# Mutating a minibinder against a Reinekea RTX toxin-activating lysine-acyltransferase

The target was the RTX toxin-activating lysine-acyltransferase from Reinekea.

Target sequence: MNHDIESPLAVCSEIDATRLTDSARLGMVTDLALHQDELSEISIPQLVNRVCAAARIHQTRFFFDFKNRPYAYVSWAHFNEQQHRQLLAHNSGELEQPERFFIPRDAPYLWFYDLICPFSSPLQIFKTLKESMPTFAMAHLLQRSELDEHKRIRRIW

Starting binder sequence: MTERERKAEKAVIEAMKKVGYDLKPENIIPEVYYREGDPPENADLEFVLELSDDYDRDDLLKAIKDVRKQGFKVGAFPMPKEDFKKYKKKKS

The predicted pose of the binder on its target:
């Protein structure tokens, strides 16, 4: 009924990412990644691999500003309890590789892989995502930033 | 509003001015996002900025990076006038 503005992202354009070509996705992710300091050292093959793996299972979301310019990008996957525990224990090995991470699963543990948000706080992006994913009581981020080298895991909610 | 928030907002205003945008406190809404398990001083600050439709994204990025180099954990989100007005009313 009411159009409440609960967060700044509520006024953003809602472009459906499923309609994007692979080239468009790669272009937008690259544009965002160029401005994210944590990704300044990533190789093009590494970026392409993880973006395409997530896109193949349709577990990605782009955010756009009010001028329909890319603003943020996220990707995720779902895991069973055993896999979840492996990821938490920093003994996940193959599960951290995009081709093993981004497998479609009917499973309750939500894990984010990429969060590329050069303009915004990551916490605002996750607040918006939590509201769109109400069935997941918790979520984690597989952190790959050198800024937090002793922590590869971040609980989001 | 905490001293940390005031300093960060001032830094944002000055950084935006350097790239050509004369913002006043009434054009800015601060948001604080606390990280679970961290002390409050590690919270992220997000500034919603009233900007015109023709704002330059690269100018915004330059300003945000400038403020981050000063040691603030900040982000910014641009809004056009009408959306900003609605959002500000909700926050008041």
């Amino acid at each position: 009924m009411n159009h409440d503005i609960e967060s700044p992202l509520a006024v953003c354009s809602e472009i459906d990412a499923t309609r994007l070509t692979d080239s468009a996705r790669l272009g937008m992710v690259t544009d965002l990644a160029l401005h994210q300091d944590e990704l300044s050292e990533i190789s093009i093959p590494q970026l392409v691999n993880r973006v395409c793996a997530a896109a193949r299972i349709h577990q990605t979301r782009f955010f756009f500003d009010f001028k329909n310019r890319p603003y943020a990008y996220v990707s995720w996957a779902h895991f069973n309890e055993q896999q979840h525990r492996q990821l938490l224990a920093h003994n996940s090995g193959e599960l951290e590789q995009p081709e093993r991470f981004f497998i479609p699963r009917d499973a309750p543990y939500l894990w984010f892989y990429d969060l590329i948000c050069p303009f915004s706080s990551p916490l605002q992006i996750f607040k918006t995502l939590k509201e769109s994913m109400p069935t997941f009581a918790m979520a984690h981020l597989l952190q790959r930033s050198e800024l937090d080298e002793h922590k590869r895991i971040r609980r989001i909610w | 509003m905490t001293e940390r928030e005031r300093k960060a907002e001032k830094a944002v205003i000055e950084a935006m001015k350097k790239v050509g945008y004369d913002l006043k406190p009434e054009n800015i809404i601060p948001e604080v996002y606390y990280r679970e398990g961290d002390p409050p001083e590690n919270a992220d600050l997000e500034f919603v900025l009233e900007l015109s439709d023709d704002y330059d994204r690269d100018d915004l990025l330059k300003a945000i990076k400038d403020v981050r180099k000063q040691g603030f954990k900040v982000g910014a989100f641009p809004m056009p006038k009408e959306d900003f007005k609605k959002y500000k009313k909700k926050k008041s």

Every structure and effect on binding described here was predicted by a computer model, not measured.

1. The first step, Y55->G/K91->I, gave higher predicted affinity than the starting binder and became the working design. In a binder loop, Y55 had hydrogen-bonded to target D65 and R69 and rested against F66 and R69; glycine bonded to R69 through its backbone instead. Target F66 traded binder D53, Y55 and P78 for F77 and M79, so removing the tyrosine may have let it settle against more hydrophobic partners. Binder I91 only grazed target E6, but neither mutation was tested alone.

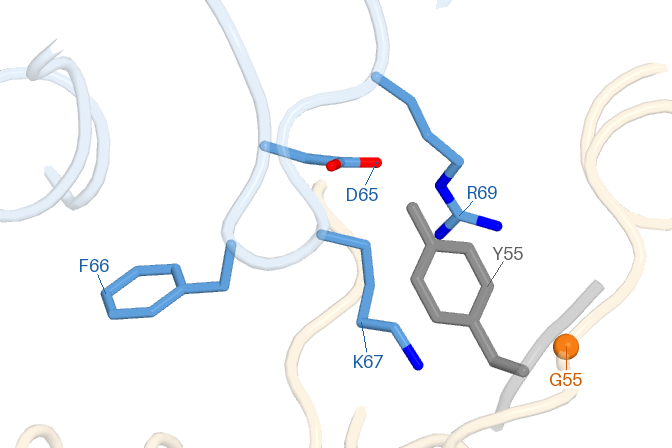
Binder Y55->G, with the old side chain in gray, the new residue in orange and target D65, F66, K67 and R69 in blue. Here and below, any dashes link polar atoms that lie close in one sampled model; the discussion ignores those that don't recur across predictions.

2. F77->N, on the binder's third strand, scored below the working design. The phenylalanine ring had lain among target P8, L9, C12, D65, F66 and Y71. Asparagine kept only P8 and added a hydrogen bond to target Q124, probably a poor exchange for so much nonpolar contact.

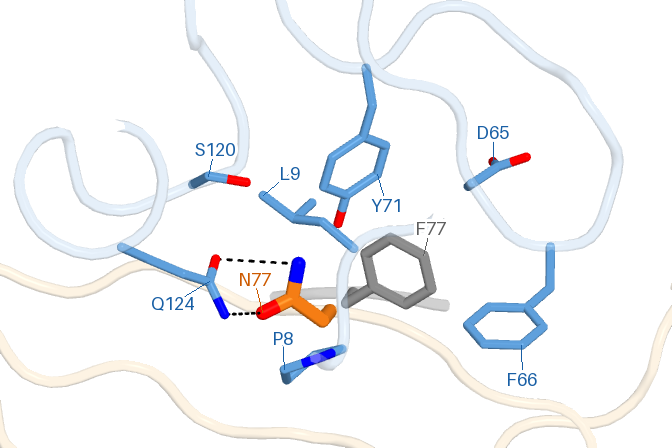
Binder F77->N among target P8, L9, F66, Y71 and Q124.

3. With E31->Q, on the first strand, predicted affinity was higher, and the mutation was kept. The glutamate had only skimmed the target's N-terminal stretch, including I5 and E6. Glutamine packed against target I5, while binder I91 also reached I5 and binder Y87 met target S7. Removing a negative charge near target E6 plausibly eased a repulsion.

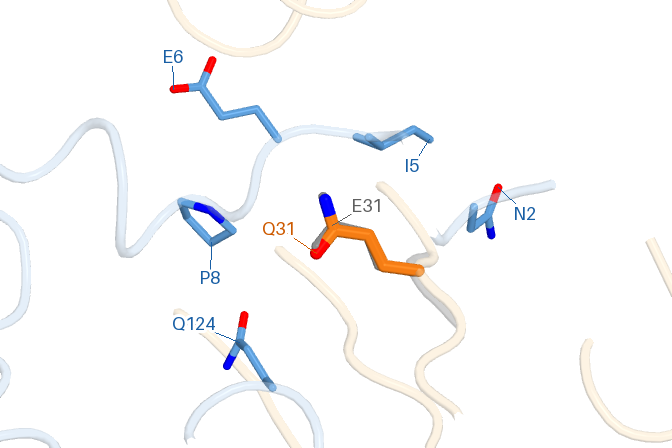
Binder E31->Q near target N2, I5, E6, P8 and Q124.

4. L61->I/R68->K changed two residues of the second helix and lowered predicted affinity. Isoleucine kept the leucine's partners, target H35, P118 and F119, whereas lysine lost the arginine's hydrogen bond to the backbone of target P118. Lysine has the same charge but a shorter reach, which makes the lost bond the likelier cause, though the beta-branched isoleucine could also have suited the helix less well.

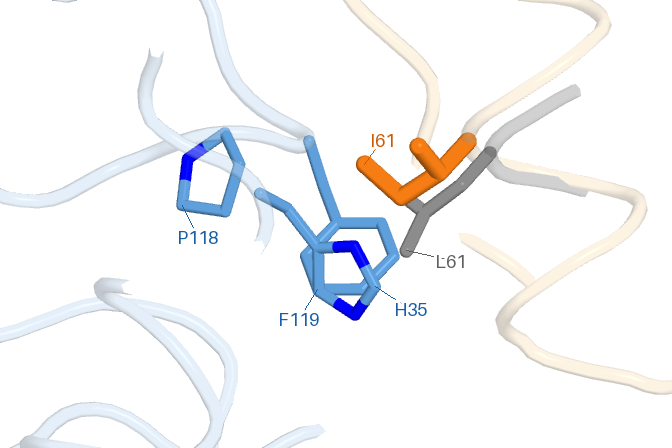
Binder L61->I beside target H35, P118 and F119.

5. K65->D scored about level with the working design and was not adopted. The lysine, on the second helix, had only brushed target H35, and aspartate had no lasting partner. A hydrogen bond from binder R35 to the backbone of target R155 also disappeared, suggesting that neither that bond nor the charge at binder position 65 mattered much.

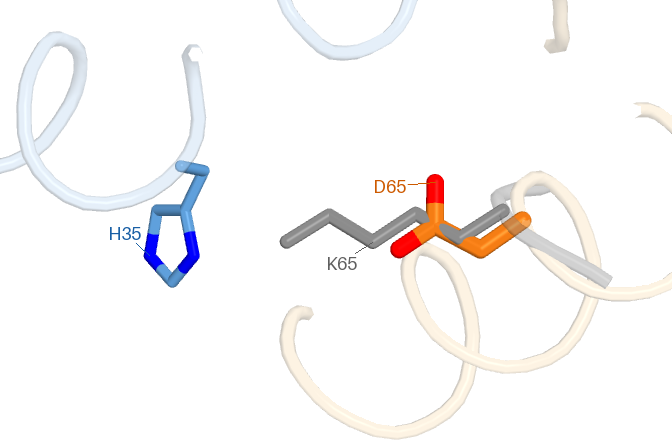
Binder K65->D with target H35.

6. At the same position, K65->R left predicted affinity essentially unchanged, so the lysine stayed. Arginine did form a hydrogen bond to the backbone of target H35. At the edge of an interface, such a bond may only repay the cost of displacing water and immobilizing a long side chain.

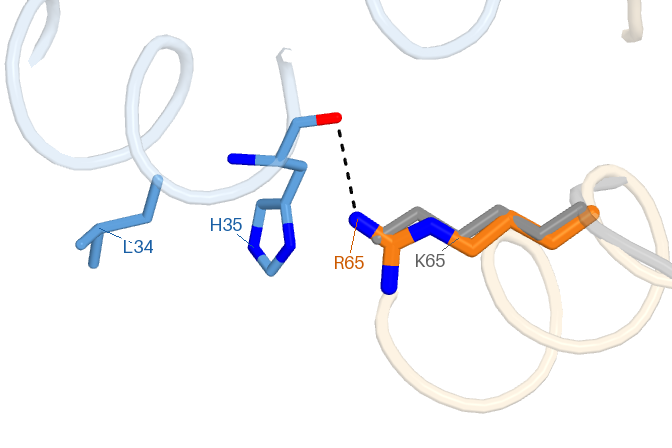
Binder K65->R with target L34 and H35.

7. R68->I scored far below the working design. The arginine's hydrogen bond to the backbone of target P118 vanished, and the short, nonpolar isoleucine made no stable contact in its place. This single mutation supported the reading of step 4: the position seemed to need a long donor able to reach a backbone carbonyl.

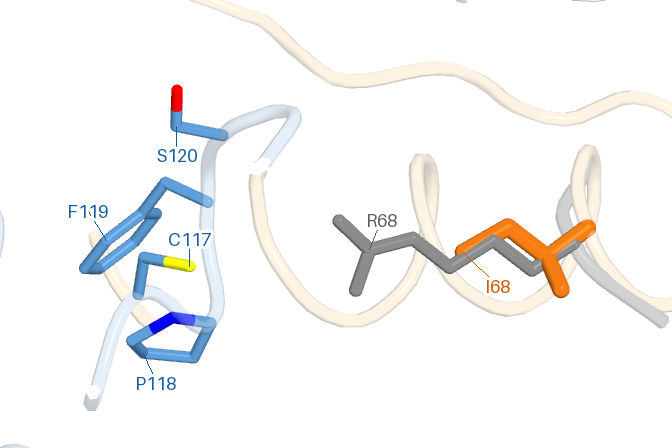
Binder R68->I near target C117, P118, F119 and S120.

8. Predicted affinity was much lower with Y33->Q/L61->F. On the first strand, binder Y33 had spanned target L123, Q124 and K127, and glutamine no longer reached K127. Phenylalanine retained the leucine's partners, and binder D58 gained a hydrogen bond to target H35. Losing the tyrosine's flat surface, crowding the helix with a larger ring, or both could have been responsible.

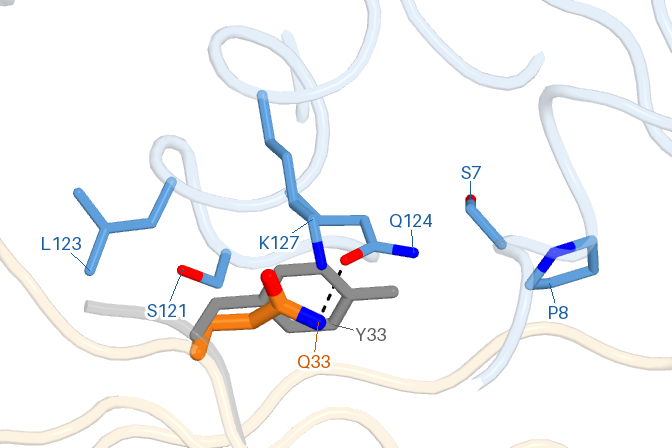
Binder Y33->Q beside target L123, Q124 and K127.

9. V32->T/E46->R came in far below the working design. Binder E46, on the second strand, had hydrogen-bonded to target Y71, Q124 and the backbone of S121; arginine merely leaned on Q124. Binder position 32 stayed peripheral with either residue. The likelier cause was therefore the replacement of a hydrogen-bond acceptor with a bulkier donor of opposite charge.

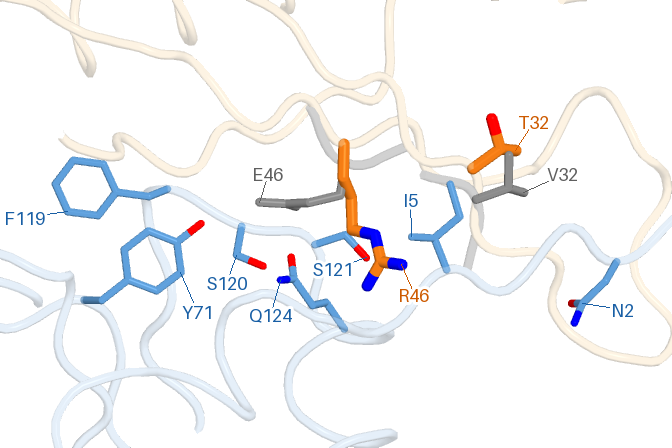
Binder E46->R and V32->T with target I5, Y71, S120, S121 and Q124.

10. Two mutations on the third strand, G75->S/P78->W, sharply lowered predicted affinity. Both original residues had made only faint contact. Serine now touched target S120 and hydrogen-bonded to the S121 backbone, while tryptophan lay against target K67 and R69. However, binder E46 lost its packing against target Q124, and binder G55 its bond to R69, so the added bulk may have displaced more useful interactions.

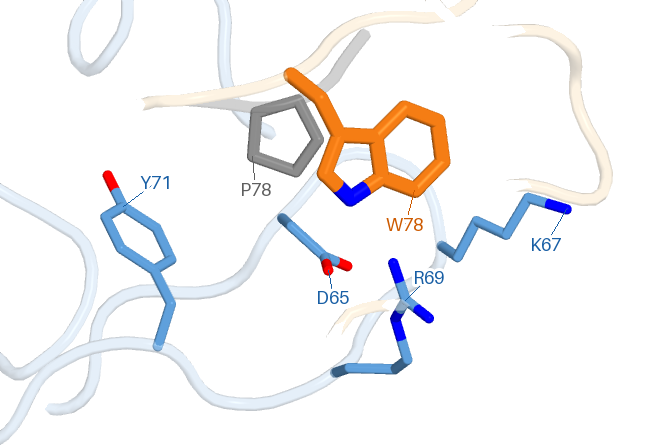
Binder P78->W among target D65, K67, R69 and Y71.

11. E46->A/G75->Q scored far below the working design. The binder could not be placed reliably on the target, so no new contacts could be read. Alanine cannot make the glutamate's hydrogen bonds, and glutamine may not have fitted where glycine had sat near target F119, S120 and S121, but both explanations were conjecture.

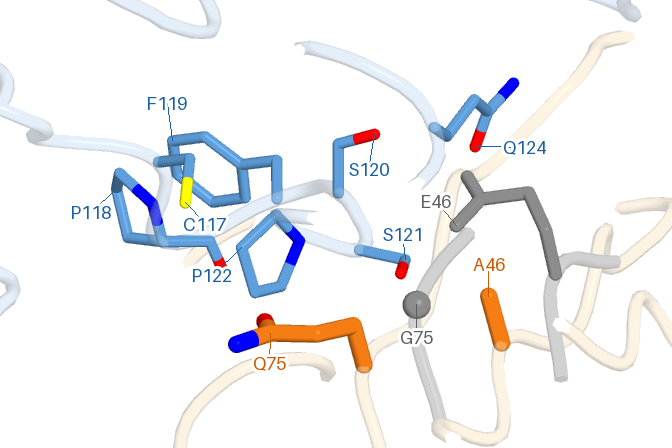
Binder G75->Q and E46->A with target F119, S120, S121 and Q124.

12. For Y33->M/Y34->D, predicted affinity was lower. Like glutamine in step 8, methionine held on to target L123 and Q124 but lost K127. In the adjoining loop, aspartate gave up the hydrogen bond from binder Y34 to target H3. Both steps were consistent with a preference for tyrosine at binder position 33, although neither isolated it.

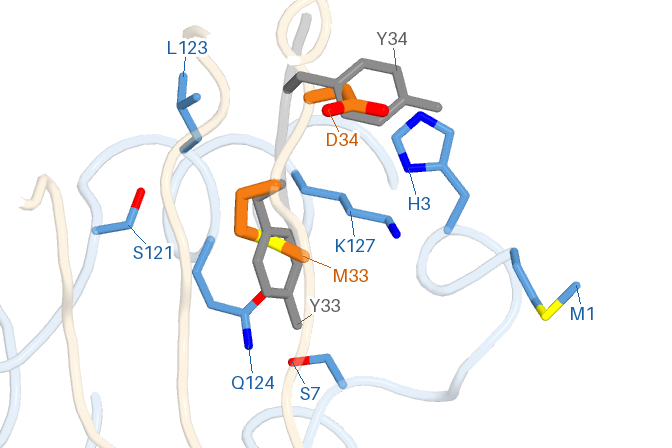
Binder Y33->M and Y34->D with target H3, L123, Q124 and K127.

13. E46->S/M79->N gave much lower predicted affinity. Serine still hydrogen-bonded to target Q124 but no longer to Y71 or the S121 backbone, presumably being too short. Binder M79 had packed against target P8 and F66, whereas asparagine scarcely reached F66. Binder V48 also left target P8, and the backbone of binder A76 lost its bond to target Y71, suggesting a wider loosening of the sheet's fit.

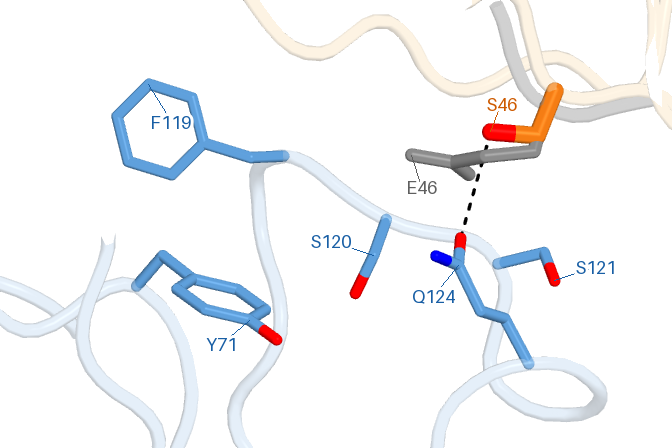
Binder E46->S near target Y71, S120, S121 and Q124.

14. The pair D53->L/F77->I scored below the working design. Isoleucine preserved the ring's contacts with target P8, L9, F66 and Y71 but not D65, and the backbone hydrogen bond from binder position 53 moved from target K67 to R69. A branched side chain may have filled the patch less well than a flat ring, though the loop mutation could have shared the blame.

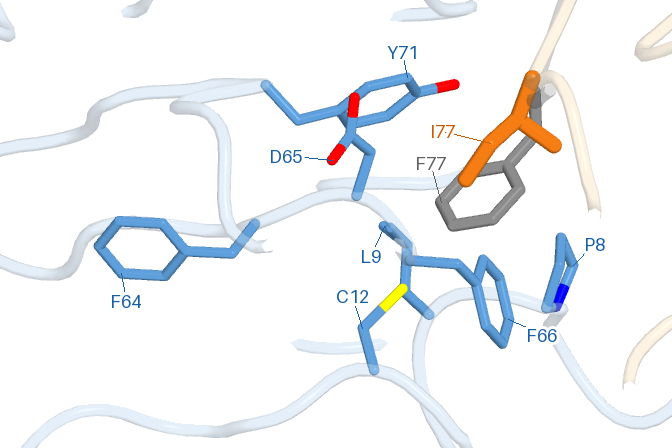
Binder F77->I among target P8, L9, C12, D65, F66 and Y71.

15. With I64->T/F77->I, predicted affinity fell far below that of the working design. Binder I64 had rested on target F119, which the smaller, more polar threonine no longer held, and binder I77 this time missed both target D65 and F66. The steeper drop than in step 14 hinted that covering F119 mattered, although that step had also changed binder position 53.

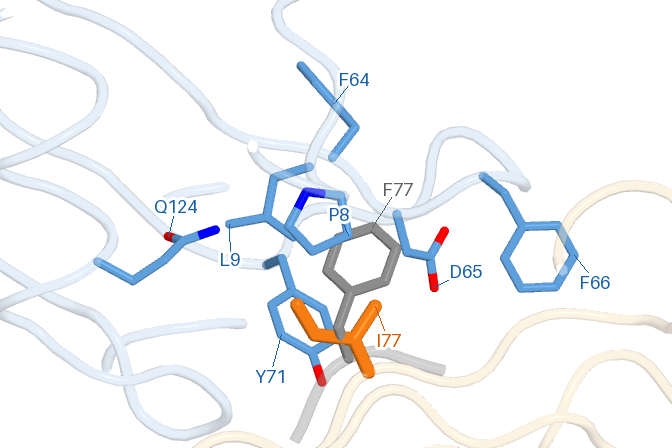
Binder F77->I with target P8, L9, D65, F66, Y71 and Q124.

16. V32->N/P80->N scored above the working design and replaced it. The mutated residues' own contacts did not explain this: binder N32 lost a marginal contact with target H3, and N80 touched target K67 less than proline had. Elsewhere, target K67 lost its bond to binder D53 but gained a salt bridge with binder D83 and packing against binder D54, whose backbone bonded to target R69. Removing the proline may have freed the loop to allow this rearrangement, but the two mutations were not separated.

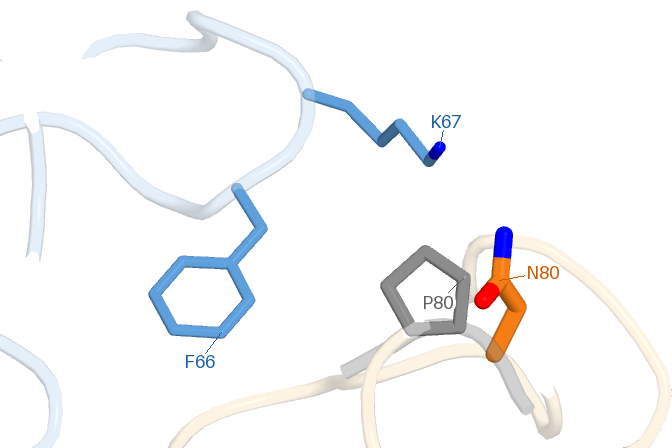
Binder P80->N beside target F66 and K67.

17. R57->F/F77->W had far lower predicted affinity, and no dependable binding arrangement emerged. Binder R57 had formed a salt bridge with target D31, hydrogen-bonded to the P70 backbone and lain against R69 and F119. Phenylalanine can supply neither polar interaction, and tryptophan may have been too large for the patch around target P8, L9 and Y71. Either could have accounted for the result.

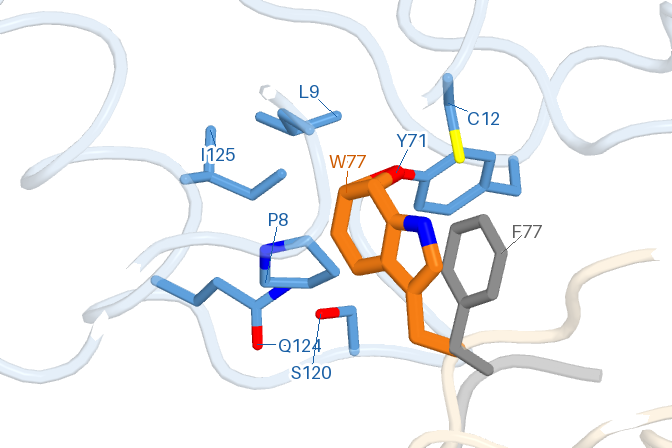
Binder F77->W with target P8, L9, C12, Y71 and Q124.

The best design overall came from step 16. It carried E31->Q/V32->N/Y55->G/P80->N/K91->I, and its predicted affinity was far higher than the starting binder's.

Final binder sequence: MTERERKAEKAVIEAMKKVGYDLKPENIIPQNYYREGDPPENADLEFVLELSDDGDRDDLLKAIKDVRKQGFKVGAFPMNKEDFKKYKKKIS

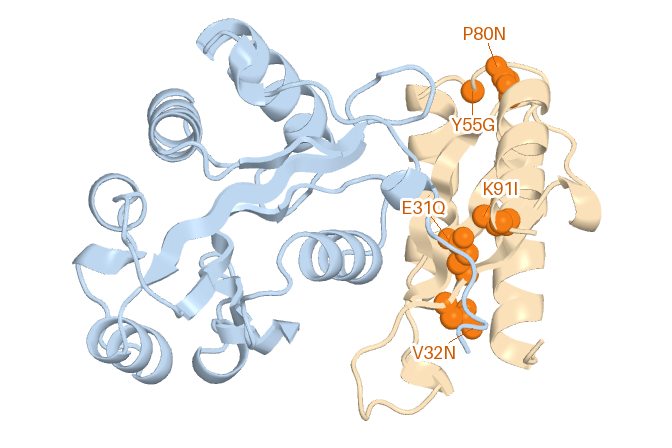
The final complex, with the target in pale blue, the binder in pale orange and the side chains that differ from the start as orange spheres.

The predictions favored a binder that covered two hydrophobic areas of this target. Around target P8, L9, F66 and Y71, that meant phenylalanine at binder position 77, supported by the nonpolar V48, M79 and the ring of Y87. Around target F119, it meant the aliphatic binder residues L60, L61 and I64, with binder A76 pairing backbone to backbone with F119. The favored polar anchors on the binder were glutamate at 46, facing target S120, S121 and Q124, arginine at 68 for the target P118 backbone, and probably arginine at 57 for target D31. Tyrosine at binder position 33 also seemed best suited to lie across target L123, Q124 and K127. Among these positions, only 68 and 77 were tested by single mutations.

The predicted gains came from around that core: a neutral glutamine at binder position 31 near target E6 and, each as part of a pair, glycine at 55 and asparagine at 80, facing the target loop from D65 to R69. Binder position 65 tolerated either charge. Designs scored lower when they shortened the polar anchors, reversed the charge at binder position 46, put polar residues into the hydrophobic patches or added bulk at binder positions 75 and 78, even when new contacts appeared.